# Minibinder mutations against archemetzincin

The target was archemetzincin from Bacteria candidate phyla, possibly a single domain of the protein.

Target sequence: MKYIYLKTIGLVKPTILENLVKSLDMLFPFQSKLIVDEENPLFAFEPKRDQYYAKKMIEKLAGELPLDCEKLVGITDVDLCTPVLTFVYGEAQLSGNVAVVSLNRLRQEFYYLPHNDALLVERLLKECIHELGHCYGLFHCNNSKCVMCFSNSIISIDNKKKNFCVGCKEFVDKTIRKENYA

Starting binder sequence: MKLEEYLTKEGAEELADLYIELFEADPDEYDEIEEKIYAIVEKMGVDKEEFEEMKERGEIMEFLMALFNLLIEEMEEKGEDSEEYREFFEYIL

The two are predicted to dock like this:
Amino acid sequence: MKYIYLKTIGLVKPTILENLVKSLDMLFPFQSKLIVDEENPLFAFEPKRDQYYAKKMIEKLAGELPLDCEKLVGITDVDLCTPVLTFVYGEAQLSGNVAVVSLNRLRQEFYYLPHNDALLVERLLKECIHELGHCYGLFHCNNSKCVMCFSNSIISIDNKKKNFCVGCKEFVDKTIRKENYA
Amino acid sequence: MKLEEYLTKEGAEELADLYIELFEADPDEYDEIEEKIYAIVEKMGVDKEEFEEMKERGEIMEFLMALFNLLIEEMEEKGEDSEEYREFFEYIL
Repeated sequence: MKYIYLKTIGLVKPTILENLVKSLDMLFPFQSKLIVDEENPLFAFEPKRDQYYAKKMIEKLAGELPLDCEKLVGITDVDLCTPVLTFVYGEAQLSGNVAVVSLNRLRQEFYYLPHNDALLVERLLKECIHELGHCYGLFHCNNSKCVMCFSNSIISIDNKKKNFCVGCKEFVDKTIRKENYA
Repeated sequence: MKLEEYLTKEGAEELADLYIELFEADPDEYDEIEEKIYAIVEKMGVDKEEFEEMKERGEIMEFLMALFNLLIEEMEEKGEDSEEYREFFEYIL
């Protein structure tokens, strides 16, 4: 039996994690497990950018996978970047086992708006499913309502749905069968 | 300024290859590859400070879309294999 793991990287409010686990258990054919690691991710910090490299987090997580891991998503509250992009909401290994997602730019507070945990969880869920889609080998989708649509703004995230479109869903289901039942 | 208006075919290929390399690189290689990117962008007439301002404004995505679209279109018109560039475009962008 394999699990989708959610692992914190630094401090993350527990109620956010509980809601995320509950939602993922309803959307994938795997139960979720939570690992809490509150250590500050200084190993990924880039002082010149005042941000954290997502790939450094992914590489560290990939070296620490549980034996029963289907996929692992790191959840952090620090601001993520890549060498290519000035920021990302998350990053994943394409056709791999590991992704990372940041709460930082998903928060209303980032945009000087009132606090809203329900919205934060909704946004986090969309981003986690998006990165899991990449782990299962999906590229970005041209359908603006598909969770796999590229989103470089919070408005784009809010406009898309948490669901894969039909084509992306079929691809993911086929990949899950191949990796687990072939 | 639209940086894509300064692209030549040769400059576009060099730059696209460096961005793919940067994406695939180990983190300790990032600075070296970025310096090569800056050198090409400077040859295109955009100094490092101006390019950094574009990065801070979040304009790099439009640039990368234009860069990869240009190359993919030209390769496909010639019947060349564009798969590596299409994979990067569709995965990163």

All structures, and all gains, losses and ties in binding, were computed rather than measured.

1. P27E was a predicted winner for binding. Pro27, in binder helix 2, had rested against target Lys56. Glutamate formed a salt bridge with that lysine, which probably outweighed the like charge of nearby target Glu46. This candidate became the running best.

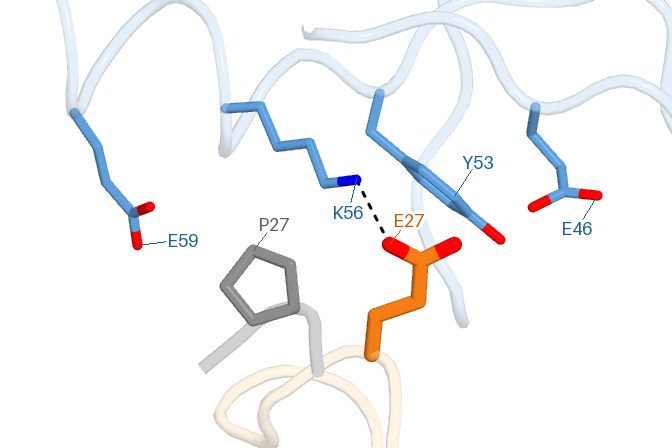
P27E near target Glu46, Tyr53, Lys56 and Glu59, with the old side chain gray, the new one orange and target residues blue. In every panel, a dashed line is a polar contact in that particular model; the text counts only contacts that most of the models share.

2. M61I/E90G made predicted binding stronger. In binder helix 4, Ile61 kept methionine's hydrophobic contacts with target Leu85 and Phe150. In helix 5, Gly90 gave up glutamate's contact with target Phe139 but added a backbone-to-backbone hydrogen bond with target His140, perhaps helped by glycine's flexibility. Both mutations were carried forward, their contributions unresolved.

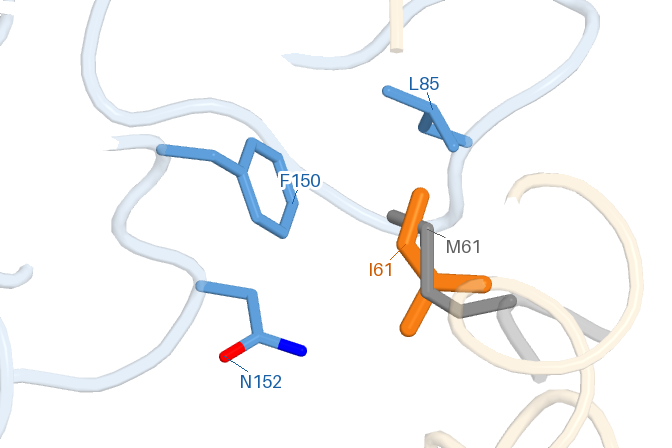
M61I near target Leu85, Phe150 and Asn152.

3. M65D/G90K looked like a step backward in the predictions. Met65, in binder helix 4, had grazed target Phe150, whereas aspartate made no lasting contact. Lys90 reached target Phe139 but lost the backbone-to-backbone bond with target His140. Either mutation could have been responsible, and neither was kept.

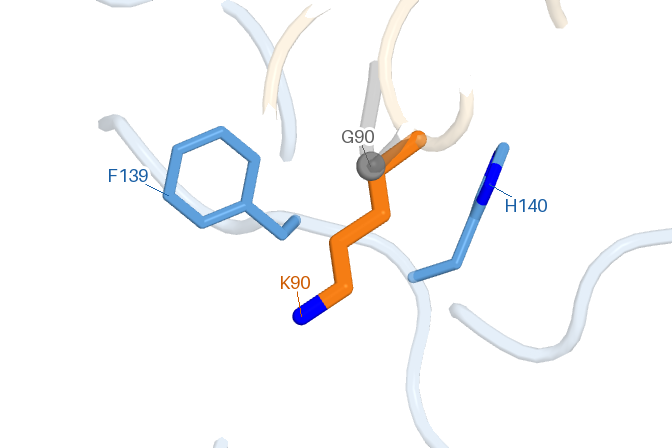
G90K near target Phe139 and His140.

4. The outcome of L93Q was a large predicted loss of binding. Leu93, the binder's last residue, had hydrogen-bonded through its backbone to target His140; glutamine merely lay against that ring. Binder Gly90 also lost its backbone-to-backbone bond, and binder Tyr91 its contacts with target His134 and Phe139, suggesting that the whole tail was disturbed. Leucine stayed.

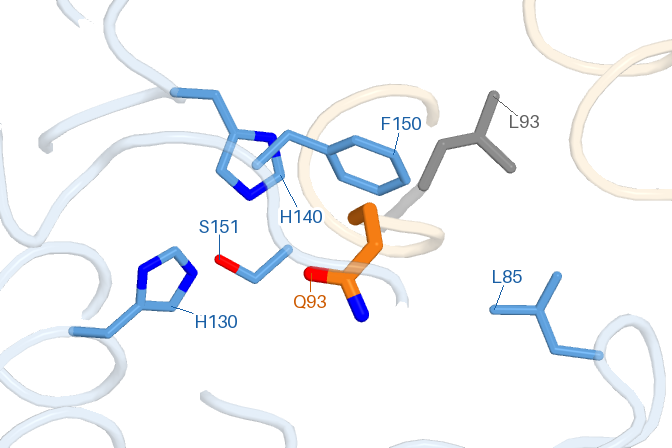
L93Q near target Leu85, His130, His140, Phe150 and Ser151.

5. L93N was a predicted loser by a wide margin. Asparagine hydrogen-bonded to target His130 and touched target His140, but lacked leucine's backbone bond to the latter. Binder Gly90 lost its backbone-to-backbone bond again, and distant Ala25 lost its bond to target Lys55. The new polar contact apparently could not compensate, and the candidate was dropped.

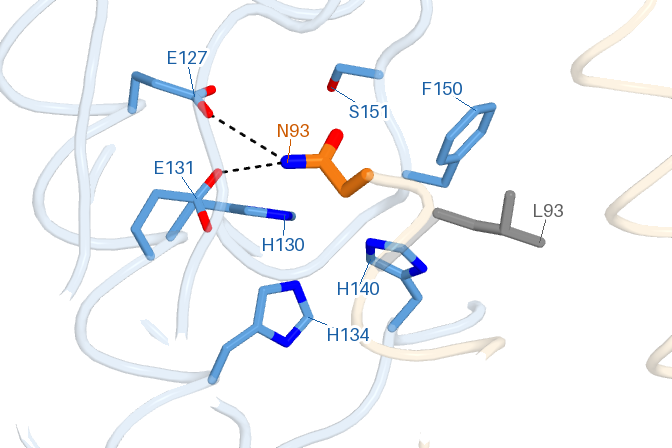
L93N near target Glu127, His130, Glu131, His134, His140, Phe150 and Ser151, with the old binder overlaid on the new pose.

6. Y91H strengthened predicted binding. Tyr91, in binder helix 5, had hydrogen-bonded to the backbone of target Ala92 and Leu94 and lain against both, along with target His134 and Phe139. Histidine kept the Ala92 bond and the Leu94 and His134 contacts. It made fewer contacts, but its smaller polar ring may have fitted more comfortably. It joined the running best.

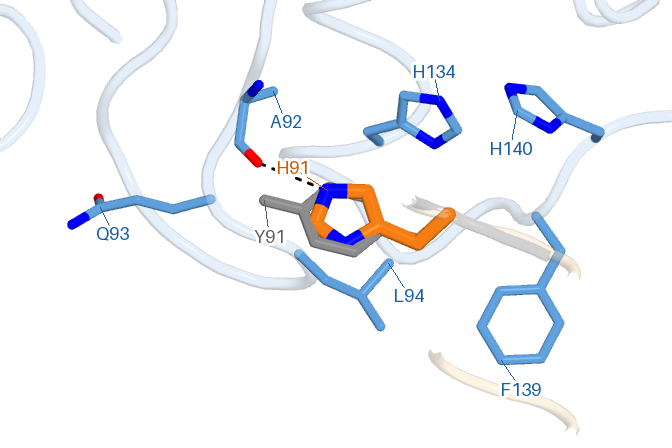
Y91H near target Ala92, Gln93, Leu94, His134, Phe139 and His140.

7. The E27F/H91I mutant looked like a long step backward in predicted binding. Binder Phe27 lay against target Tyr53 and Lys56 but could not form the salt bridge. Binder Ile91 still met target Leu94 and His134 but lost the hydrogen bond to target Ala92. Either trade of a polar interaction for nonpolar bulk may have been costly, and both were discarded.

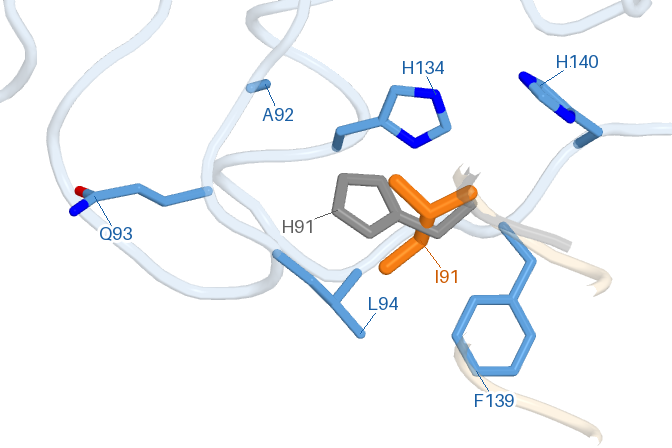
H91I near target Ala92, Gln93, Leu94, His134, Phe139 and His140.

8. E24N brought no real change in predicted binding. This residue in binder helix 1 hydrogen-bonded to target Lys55 through its backbone, which asparagine did as readily as glutamate. The running best was unchanged.

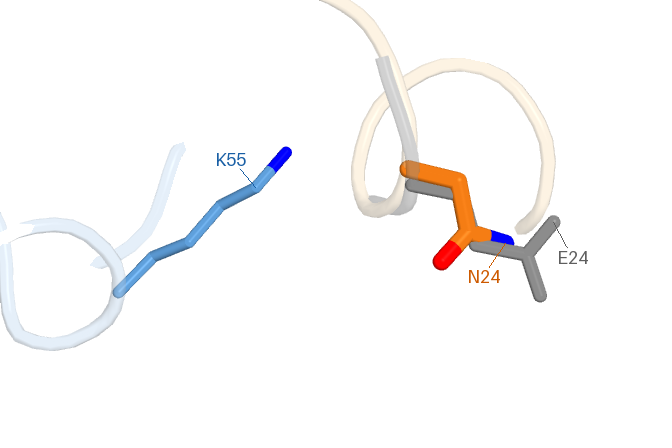
E24N near target Lys55.

9. L93G was a heavy loser in the predictions. Binder Leu93 had only brushed target Leu85, His140 and Phe150. Glycine made backbone hydrogen bonds to target His130 and His140, but binder His91 lost its bond to target Ala92. Leucine may have helped position the tail despite its light contacts, and it was retained.

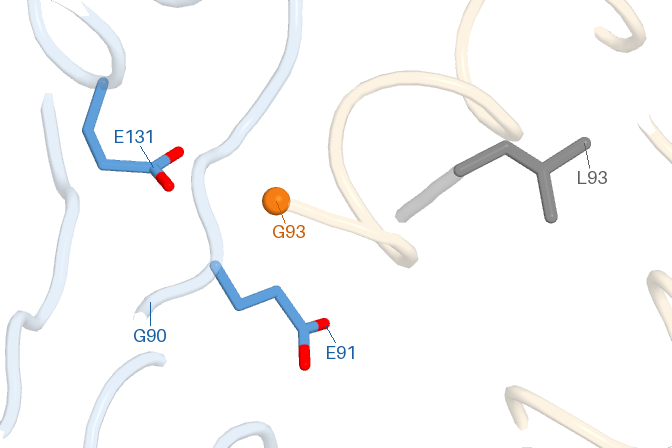
L93G near target Gly90, Glu91 and Glu131, with the old binder overlaid on the new pose.

10. D47S left predicted binding essentially no different. Neither aspartate nor serine at this binder loop position kept any contact with the target, so the charge probably mattered little. The mutation was not adopted.

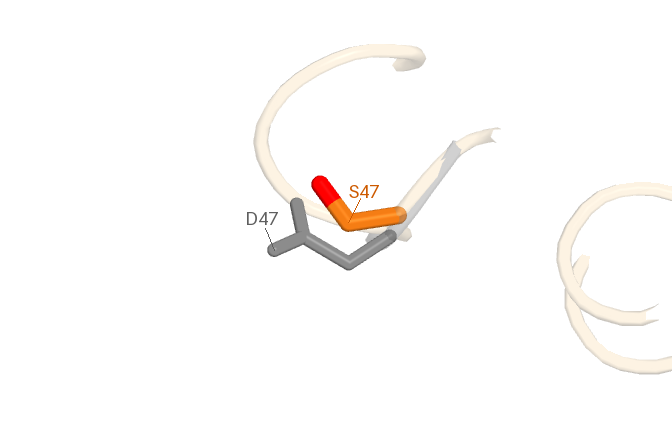
D47S, with no target residue close enough to be drawn.

11. G11T/F23H/E24N/L71G looked like an improvement in predicted binding. In binder helix 1, Phe23 had sat against target Thr82, Val84 and Glu91, while histidine only skimmed target Lys55, Pro83, Val84 and Glu91. Asn24 preserved the backbone bond to Lys55. Binder positions 11 (helix 1) and 71 (helix 4) had no persistent target contact before or after. The contacts did not explain the gain, and the mutations were carried forward together.

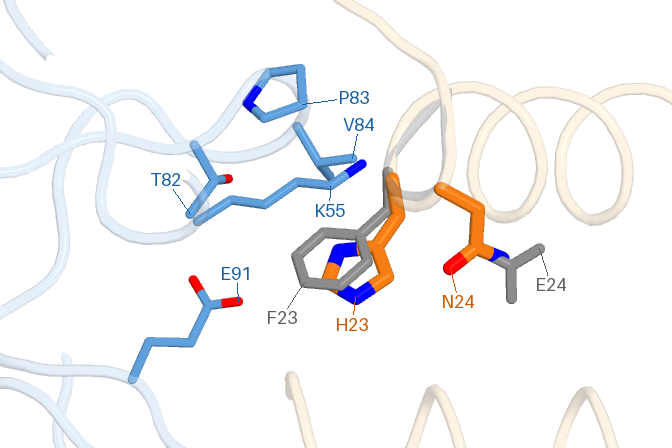
F23H and E24N near target Lys55, Thr82, Pro83, Val84 and Glu91.

12. The outcome of H91Y was a predicted loss of binding. Restoring the binder's tyrosine kept the hydrogen bond to target Ala92 and added ring contacts with Ala92 and target Phe139; binder Asp31 also gained a salt bridge with target Lys48. As in candidate 6, the smaller ring fared better with fewer contacts, so His91 stayed.

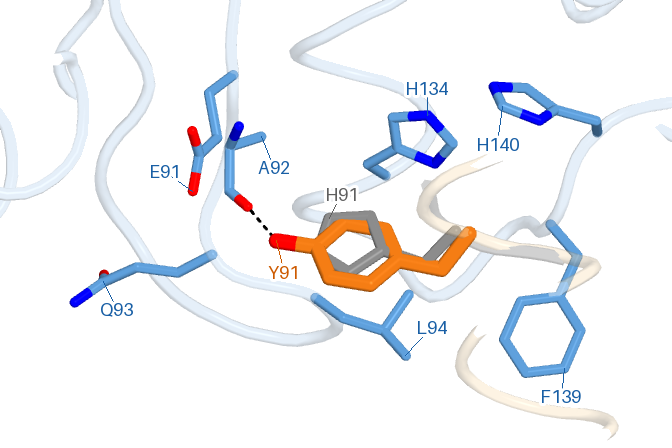
H91Y near target Glu91, Ala92, Gln93, Leu94, His134, Phe139 and His140.

13. H23Q was predicted to be a loser by a large margin. Binder His23 had lightly touched target Lys55, Pro83, Val84 and Glu91. The glutamine variant could not be placed reliably on the target, so its contacts were unknown. A ring may have mattered here, since phenylalanine had also been accommodated. Histidine was kept.

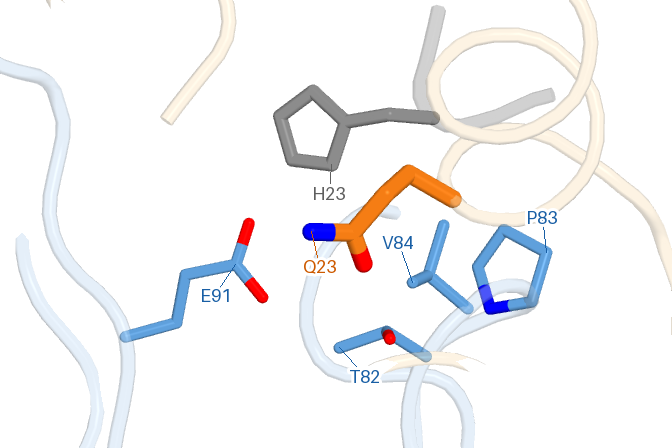
H23Q near target Thr82, Pro83, Val84 and Glu91, with the variant overlaid on the earlier design's pose.

14. N24D made no appreciable difference to predicted binding. Binder Asp24 kept the backbone hydrogen bond to target Lys55, and its negative charge brought no evident benefit. Asn24 remained.

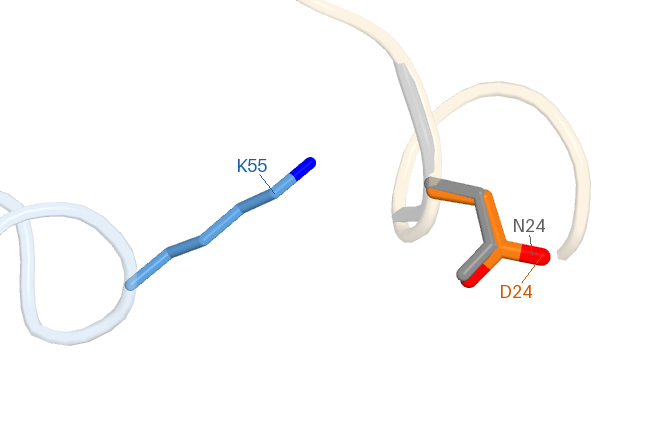
N24D near target Lys55.

15. The L93Y mutant looked like a major step backward in the predictions. In place of leucine's faint contacts with target His140 and Phe150, tyrosine settled against target Leu85 and Phe150 and made a backbone bond to His140. However, binder Met65 lost contact with Phe150, and binder Asn24 lost its bond to target Lys55. Like the other replacements for Leu93, it seemed to unsettle contacts elsewhere, and it was rejected.

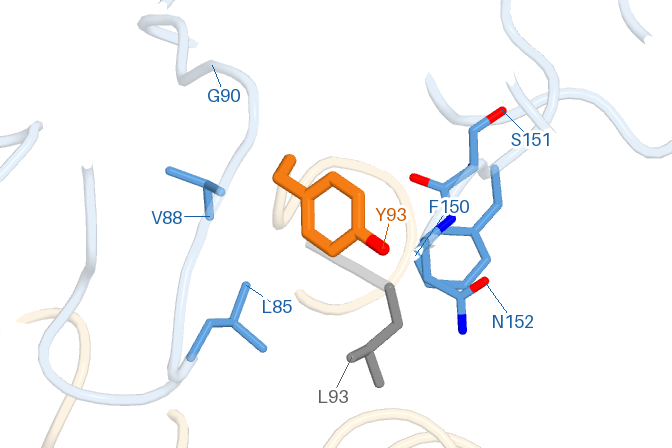
L93Y near target Leu85, Val88, Gly90, Phe150, Ser151 and Asn152, with the old binder overlaid on the new pose.

16. D31E produced no real change in predicted binding. Asp31, in binder helix 2, had only just reached target Lys48, and the longer glutamate held no lasting contact. Little appeared to depend on that pairing, and Asp31 stayed.

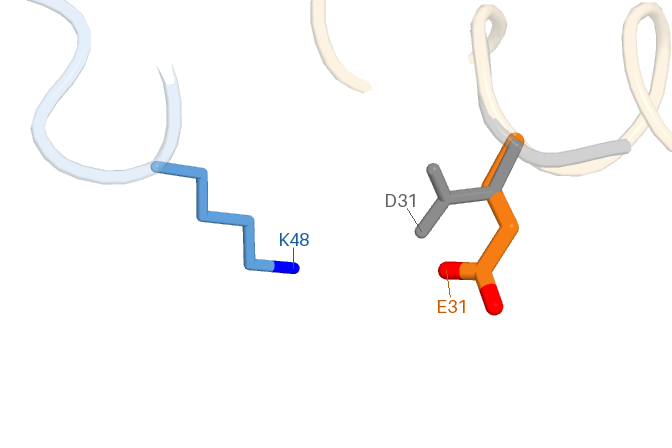
D31E near target Lys48.

The best design overall was candidate 11, carrying G11T/F23H/E24N/P27E/M61I/L71G/E90G/Y91H. It was predicted to bind far better than the starting design, with a confidently modelled interface.

Final binder sequence: MKLEEYLTKETAEELADLYIELHNADEDEYDEIEEKIYAIVEKMGVDKEEFEEMKERGEIIEFLMALFNLGIEEMEEKGEDSEEYREFFGHIL

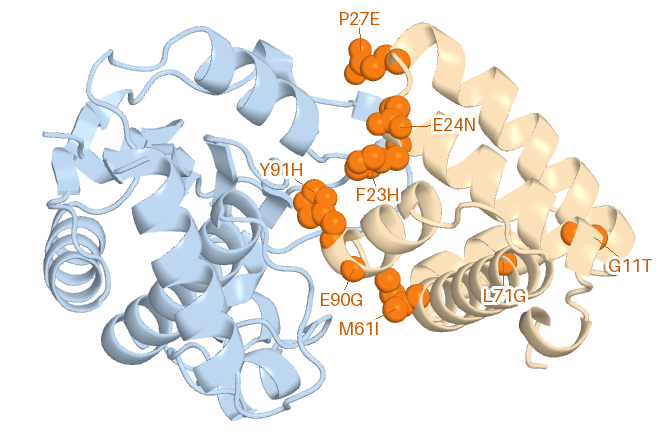
The whole final complex, with the target pale blue, the binder pale orange and side chains that differ from the start as orange spheres.

On one side of the interface, the predictions favored an acidic side chain at binder position 27, paired with target Lys56. Nearby, binder Tyr19, Leu22 and Tyr30 covered target Val84, Pro83 and Tyr53, although these binder residues were never varied. The backbone of binder residues 24 and 25 held target Lys55, with glutamate, asparagine and aspartate about equally acceptable at 24. A ring appeared preferable to glutamine at 23.

On the other side, the predictions favored a compact polar ring at binder position 91, bonding to the backbone of target Ala92 and lying against target Leu94 and His134. Binder Glu87 lay against target Leu94 and Phe139. The favored designs also had hydrophobic Ile61 and Met65 against target Phe150, and Gly90 bonded backbone to backbone with target His140, though none of these was tested alone.

The clearest thing to avoid was replacing binder Leu93, since polar, tiny and aromatic substitutes were all predicted to bind far worse. The combinations E27F/H91I and M65D/G90K were also disfavored, and extra contact at a mutated position was no guarantee of better predicted binding.